Mutational analysis of a nanobody directed against Csx3

The target is Csx3, a CRISPR-associated protein from an unclassified Acaryochloris. Its site combines helical surface with neighbouring loops, and the binder is a 120-residue nanobody.

Target sequence: MTTFRLDLQESLLTVHYDPNLPAENDQIVKDVTQQLAQISKQGLLIGGELLKITGKQTIPLSYVIAHHVGHLYGAIAVFDPKLQRYVVAITHSPNYLLGDCLP

Starting nanobody: QVQLQESGGGLVQAGGSLRLSCAASGSFLRINMMGWYRQAPGKQRELVAAIYGNGDTSYANSVKGRFTISRDNAANTVYLQMNSLKPEDTAVYYCNVRALDTSGTGYEYWGQGTQVTVSS

Computed backbone of the complex, before any changes:
Amino acid sequence: MTTFRLDLQESLLTVHYDPNLPAENDQIVKDVTQQLAQISKQGLLIGGELLKITGKQTIPLSYVIAHHVGHLYGAIAVFDPKLQRYVVAITHSPNYLLGDCLP
Amino acid sequence: QVQLQESGGGLVQAGGSLRLSCAASGSFLRINMMGWYRQAPGKQRELVAAIYGNGDTSYANSVKGRFTISRDNAANTVYLQMNSLKPEDTAVYYCNVRALDTSGTGYEYWGQGTQVTVSS
Repeated sequence: MTTFRLDLQESLLTVHYDPNLPAENDQIVKDVTQQLAQISKQGLLIGGELLKITGKQTIPLSYVIAHHVGHLYGAIAVFDPKLQRYVVAITHSPNYLLGDCLP
Repeated sequence: QVQLQESGGGLVQAGGSLRLSCAASGSFLRINMMGWYRQAPGKQRELVAAIYGNGDTSYANSVKGRFTISRDNAANTVYLQMNSLKPEDTAVYYCNVRALDTSGTGYEYWGQGTQVTVSS
């Protein structure tokens, strides 16, 4: 178990934070990169019109995820707890505009 | 690395049909998206149609009901059936593929393009 654990179910990527396993961003980036590679090799990143990402992230962690998945879906939307909506941050699809708020 | 082989373009009269194909080959874990963009002279490249790994499809509004995207997963080949063609569909059509390479990192690949010309 690591400080941040990724779980992908269909088109929802959930980032789980474990405060009992503290680590700095240098180790967090390495751990998450390995998890993304495993998720890819397990065949779970299949592609689709939209990927939603939710859960607590550090800033370096969010860039690692975006780099890895940014081309694999038509759009990427990230949950904003203040808005209680998924905000489109990456798009390659005419169906989603940057900044669109999704339920 | 992924290599793309496009075919099916050409000259057609308005109201006619064409079928584009694009075959992907090389080394990759999974193809996540296959589709076409098009670019007319003086215009920005735009997505025409895409089919994703989960079966989702996406179409530009200007082609809905006239164009159909499909794929053959065994052959890693995507097809664009273009019916009821209009002069406004005249453009270079580029195959676009997004895939996980053998390391598990996602990349985007482009074909060289095929000309579609629709005469009035």

Numbering is sequential along each chain and follows no antibody scheme. Initially, CDR1 and CDR2 lie along the target's L45–E49 loop, while CDR3 meets target S40, H68, H71, L72 and H92. All structures and binding effects come from computation, not experiment. Each trial mutates the reference, the best design so far, and mutations are carried forward only where stated.

1. Predicted affinity for G53N with N54P is severely compromised. In the reference, these CDR2 residues form backbone hydrogen bonds with target I46 and G47; the variant cannot be placed reliably. Proline lacks an amide hydrogen and asparagine is less flexible than glycine, so either could disturb this pairing.

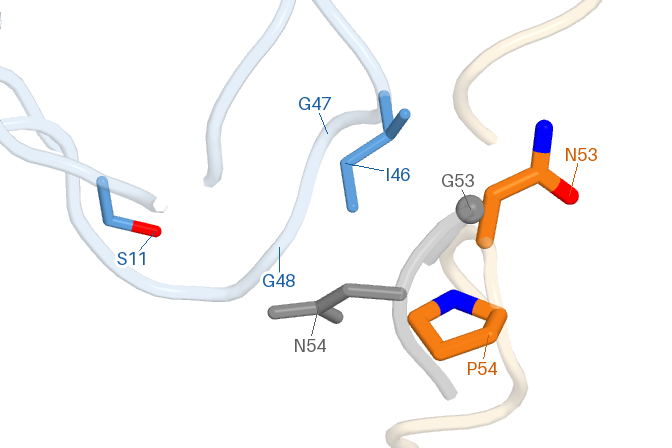
G53N and N54P near target I46, G47 and G48, with old side chains gray, new ones orange and target residues blue. In every panel, a dashed line is a polar contact in that particular model; the text goes by what most predictions agree on, which may be fewer bonds.

2. For the D56Y and L100F variant, predicted binding deteriorates sharply. D56 in CDR2 originally hydrogen-bonds to the backbone of target E49, and L100 in CDR3 rests against target S40 and L72. No dependable complex emerges, perhaps because one or both rings are too bulky.

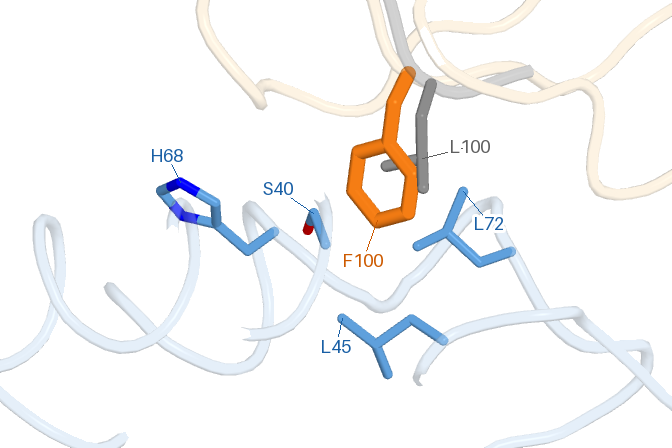
L100F beside target S40, L45, H68 and L72.

3. Our model suggests that Y52F with D56R greatly hinders recognition of the target. Both CDR2 positions contact target E49 in the reference, but the variant's orientation is uncertain. Arginine might seem suited to a nearby glutamate, yet its effect cannot be separated from the loss of the tyrosine hydroxyl.

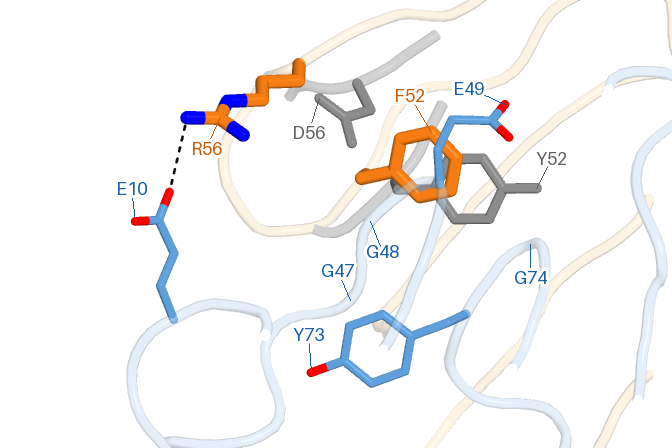
Y52F and D56R near target G48, E49 and G74.

4. Relative to the reference, R30K keeps predicted affinity near baseline and is not retained. Lysine at this CDR1 position lies against target I46 as arginine does, suggesting that either long, basic side chain can supply the contact.

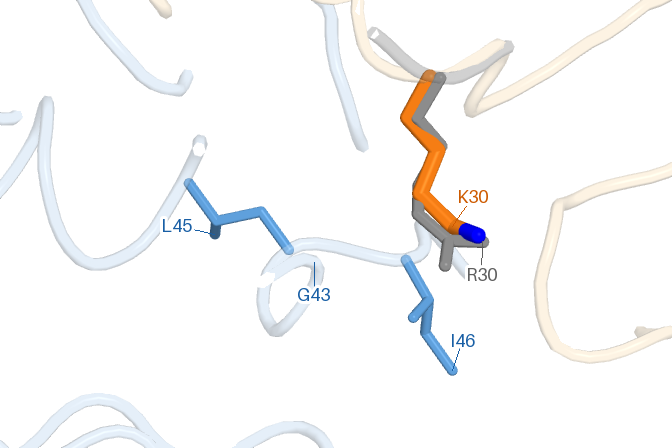
R30K beside target G43, L45 and I46.

5. The modelled complex bearing R98T is likely tighter than the reference. In CDR3, arginine lies against target H71 and H92, whereas threonine contacts H71 and L72 and hydrogen-bonds to the H71 backbone. This short polar contact may explain the gain, which comes despite binder G53 losing its bond to target I46. The variant becomes the reference.

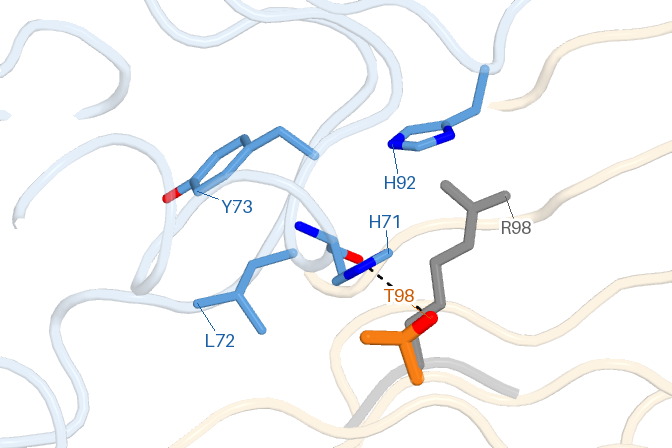
R98T with target H71, L72 and H92.

6. Predicted affinity for G104E is compromised. The CDR3 glycine's backbone bond to target S40 gives way to packing against S40 and K41 and a salt bridge with K41. Binder T98 also loses its hydrogen bond, and binder R30 switches backbone partners from target G43 to S40. The new charge pair apparently fails to repay these rearrangements.

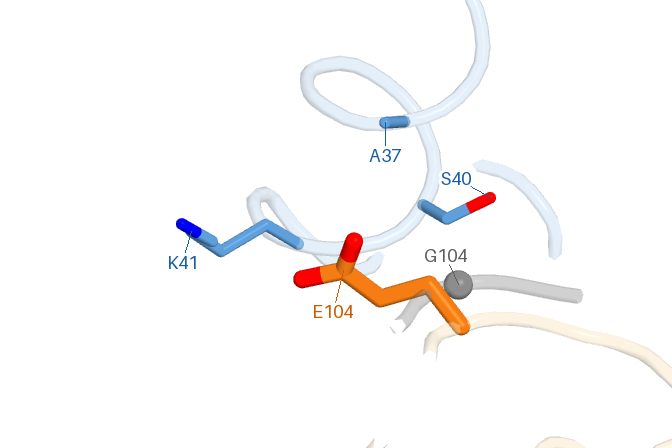
G104E near target A37, S40 and K41.

7. For the N54L and S58Y variant, computed binding deteriorates greatly. In the reference CDR2, N54 pairs with the backbone of target G47 and S58 touches target E49. The variant has no trustworthy placement, leaving the responsible mutation unidentified.

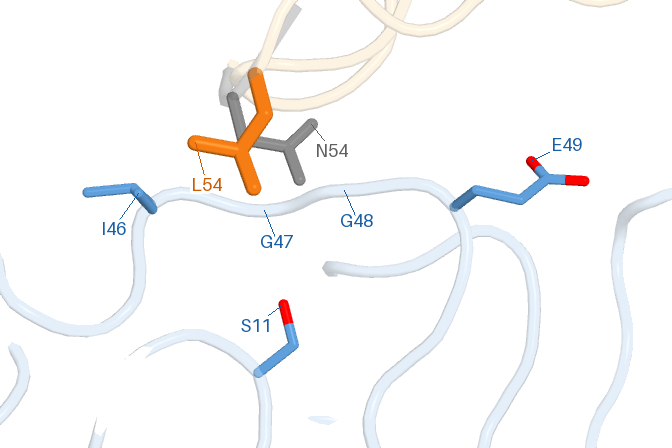
N54L beside target I46, G47 and G48.

8. Our model suggests that Y52F with G106A hinders recognition. F52 keeps the ring's contacts with target G48, E49 and G74 and adds Y73. In CDR3, A106 settles against target L72, while binder T98 and L100 lose contact with it. Either competition for that leucine or the missing hydroxyl could account for the decline.

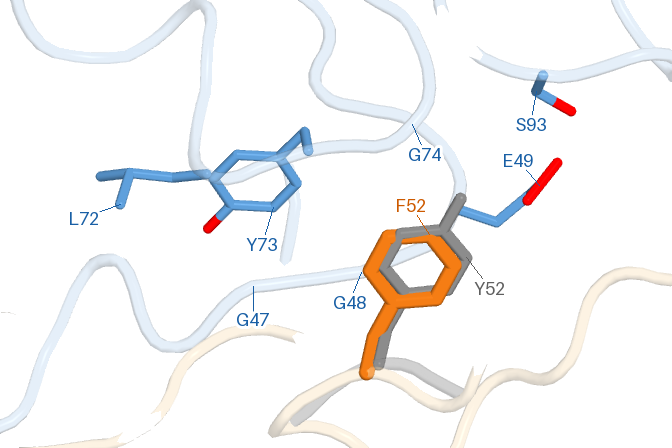
Y52F among target G48, E49, Y73 and G74.

9. Against the reference, G53F with N54D lowers predicted affinity steeply. Binder G53 originally just grazes target I46 and G47, while N54 packs against both; no credible arrangement is found afterwards. A large ring may crowd the loop, or a carboxylate may sit poorly near backbone carbonyls.

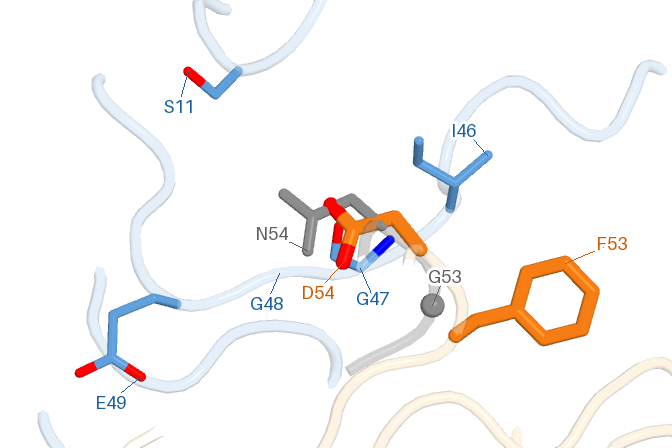
G53F and N54D near target I46, G47 and G48.

10. The complex bearing N32K and S58T is predicted to be far looser than the reference. N32 in CDR1 hydrogen-bonds to the backbone of target L45 and contacts I46 and L72, while binder S58 meets target E49. The new contacts are unresolved, though a charged lysine plausibly fits badly between hydrophobic residues.

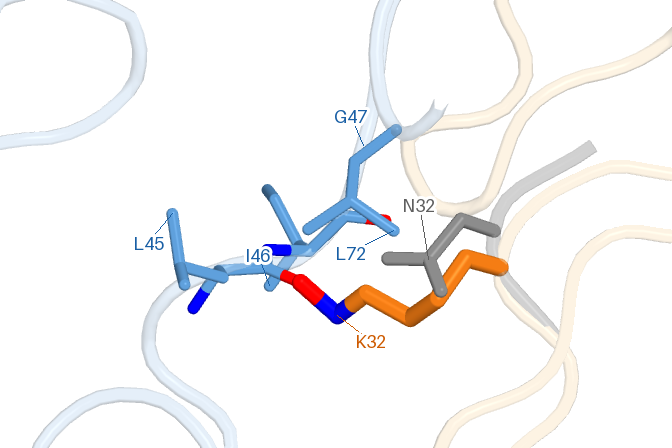
N32K among target L45, I46 and L72.

11. Expected affinity for Y52A with G53E is heavily compromised. Alanine removes the ring that covers target G48, E49 and G74, and glutamate adds bulk and charge beside target I46 and G47. Either could explain why no convincing complex forms in the model.

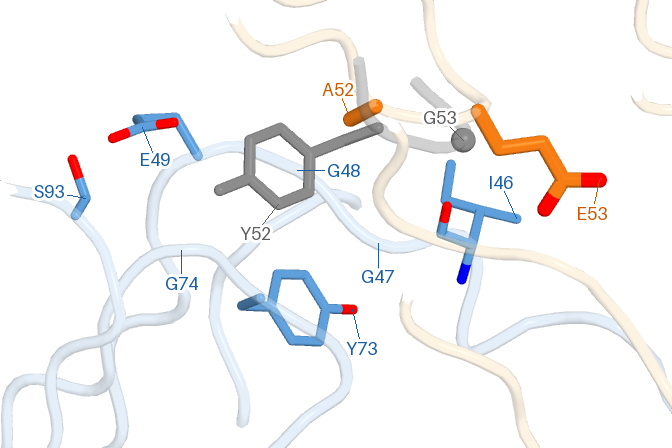
Y52A and G53E near target I46, G48, E49 and G74.

12. For the L100Q and T105R variant, predicted binding improves. Q100 preserves contact with target L72 and turns simple packing on S40 into a hydrogen bond, which may suit this partly polar patch. R105 brushes target H68, where threonine has no stable contact. Binder R30 shifts its bond from the backbone of target G43 to that of S40, while binder G104 releases S40. Both mutations enter the reference, their separate contributions unknown.

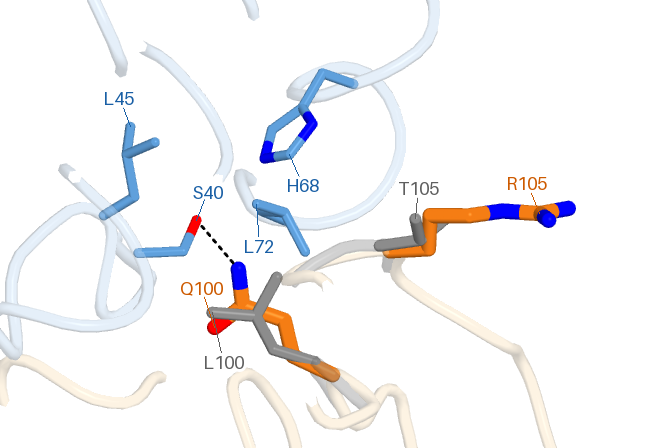
L100Q and T105R with target S40, H68 and L72.

13. Our model suggests that S58Y with T98R enhances recognition. Serine only skims the target, whereas Y58 lies against target P94 and N95, and aromatic rings often pack well on proline. Restored R98 trades target L72 for H92 while keeping H71. Binder R30 and Y52 gain hydrogen bonds to the target's L44 backbone and E49, respectively, and binder E108 meets target H71. Since threonine is favored in trial 5, tyrosine may drive this gain, but neither mutation is isolated here. Both are carried forward.

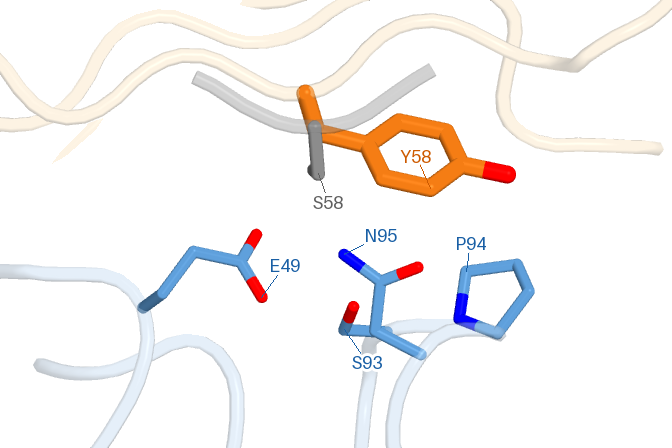
S58Y beside target S93, P94 and N95.

14. With the reference as baseline, R98A with Q100Y greatly lowers computed affinity. Alanine gives up most of arginine's contact with target H71 and H92. Y100 replaces the bond to target S40 with one to the L45 backbone. Binder G53 regains its bond to target I46, but binder L29 leaves target S40 and R30 loses its bonds to the target backbone. Both lost histidine packing and a disturbed CDR1 may contribute.

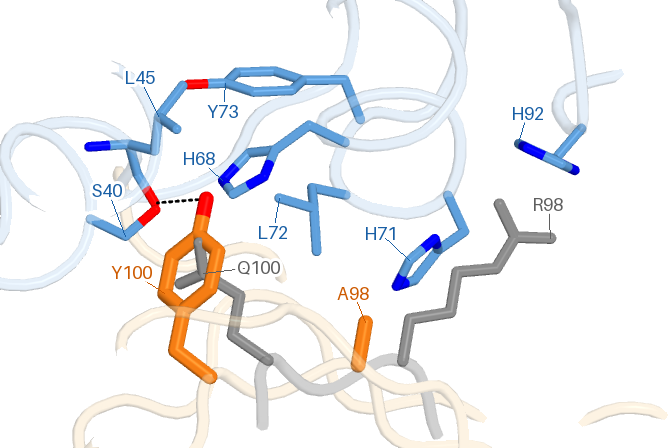
R98A and Q100Y among target S40, L45, H71 and H92.

15. The modelled complex bearing I31V and Y58I is likely looser than the reference. CDR1 position 31 remains peripheral to target I46, while I58 abandons target P94 and N95 for E49. Binder Y52 loses its bond to target E49, and binder E108 leaves target H71. Removal of the ring seems the likelier cause, although it is not tested alone.

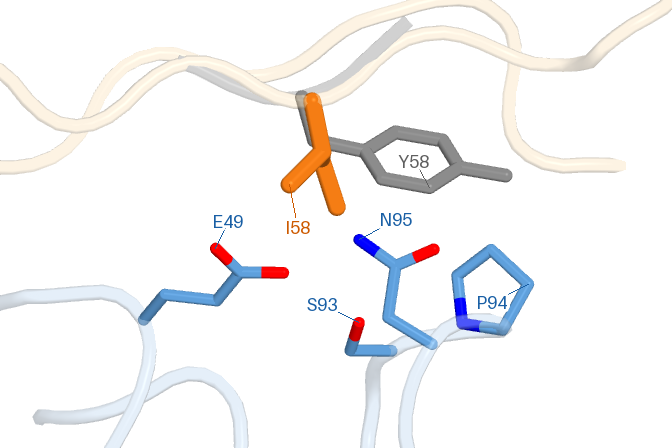
Y58I near target E49, P94 and N95.

16. Predicted affinity for D56S with Y107R is essentially unaltered, and the reference stands. Serine largely withdraws from target G48 and E49, losing aspartate's hydrogen bond, while CDR3 position 107 stays marginal to target H71. A new bond from binder R105 to target H67 may offset this and the contacts lost by binder R30 and N32.

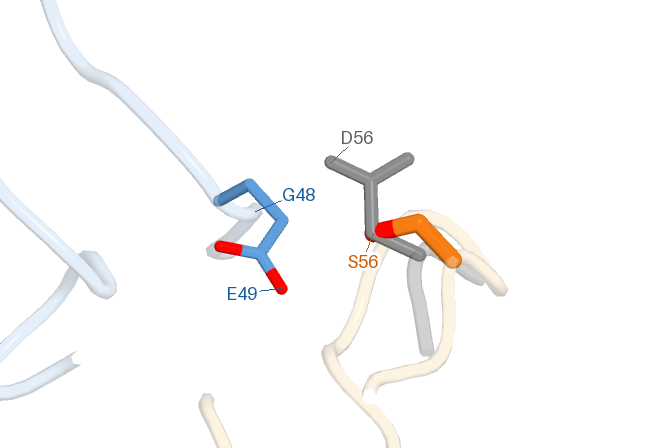
D56S beside target G48 and E49.

17. For the Y52R and G53K variant, modelled binding deteriorates drastically. The ring that rests on target G48, E49 and G74 disappears, together with tyrosine's bond to E49, and no reliable orientation remains. Long cationic side chains apparently do not suit this stretch, despite the nearby glutamate.

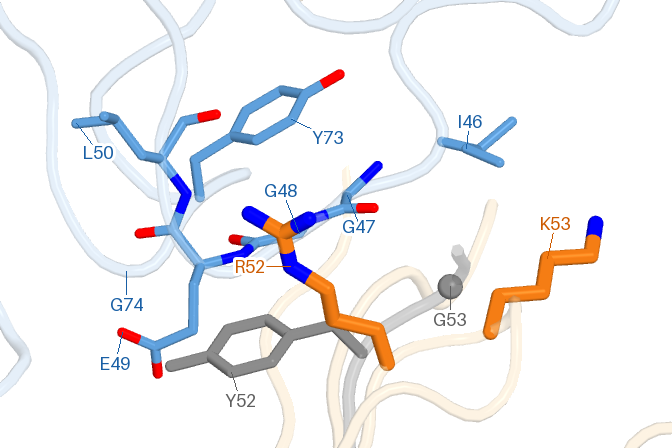
Y52R and G53K, laid onto the earlier design's pose, near target I46, G48, E49 and G74.

The best design overall comes from trial 13. It carries S58Y, L100Q and T105R, with position 98 back to arginine, and is predicted to bind far better than the starting nanobody.

Final nanobody: QVQLQESGGGLVQAGGSLRLSCAASGSFLRINMMGWYRQAPGKQRELVAAIYGNGDTYYANSVKGRFTISRDNAANTVYLQMNSLKPEDTAVYYCNVRAQDTSGRGYEYWGQGTQVTVSS

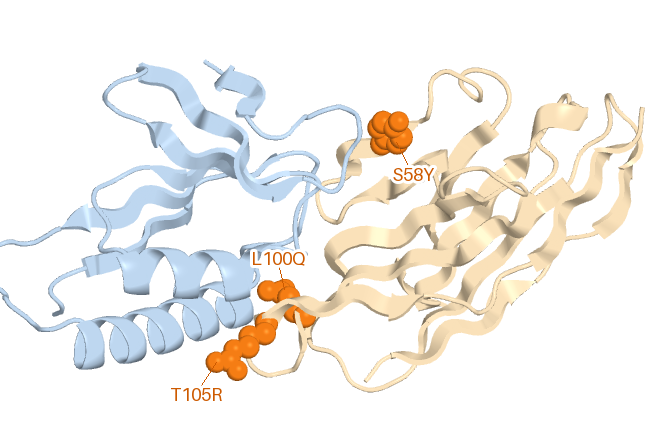
The whole final complex, with the target pale blue, the binder pale orange and side chains that differ from the start as orange spheres.

The predictions favor a binder that hydrogen-bonds to the exposed backbone of target L44–E49, here through R30, N32, N54 and D56. They also favor tyrosines at binder positions 52 and 58, covering target G48, E49 and G74 and target P94 and N95, respectively. In CDR3, arginine or threonine at 98 engages target H71, and polar Q100 together with basic R105 suits the surface around target S40, H68 and L72. Lysine is tolerated at binder position 30, as is serine at 56 when accompanied by Y107R.

The changes to avoid in the binder are glutamate at 104 and, on the weaker evidence of paired mutations, replacement of N32, Y52, G53 or N54, large residues at 56, and aromatic rings at 100. In these models, fitting the target's backbone appears to matter more than matching its charges.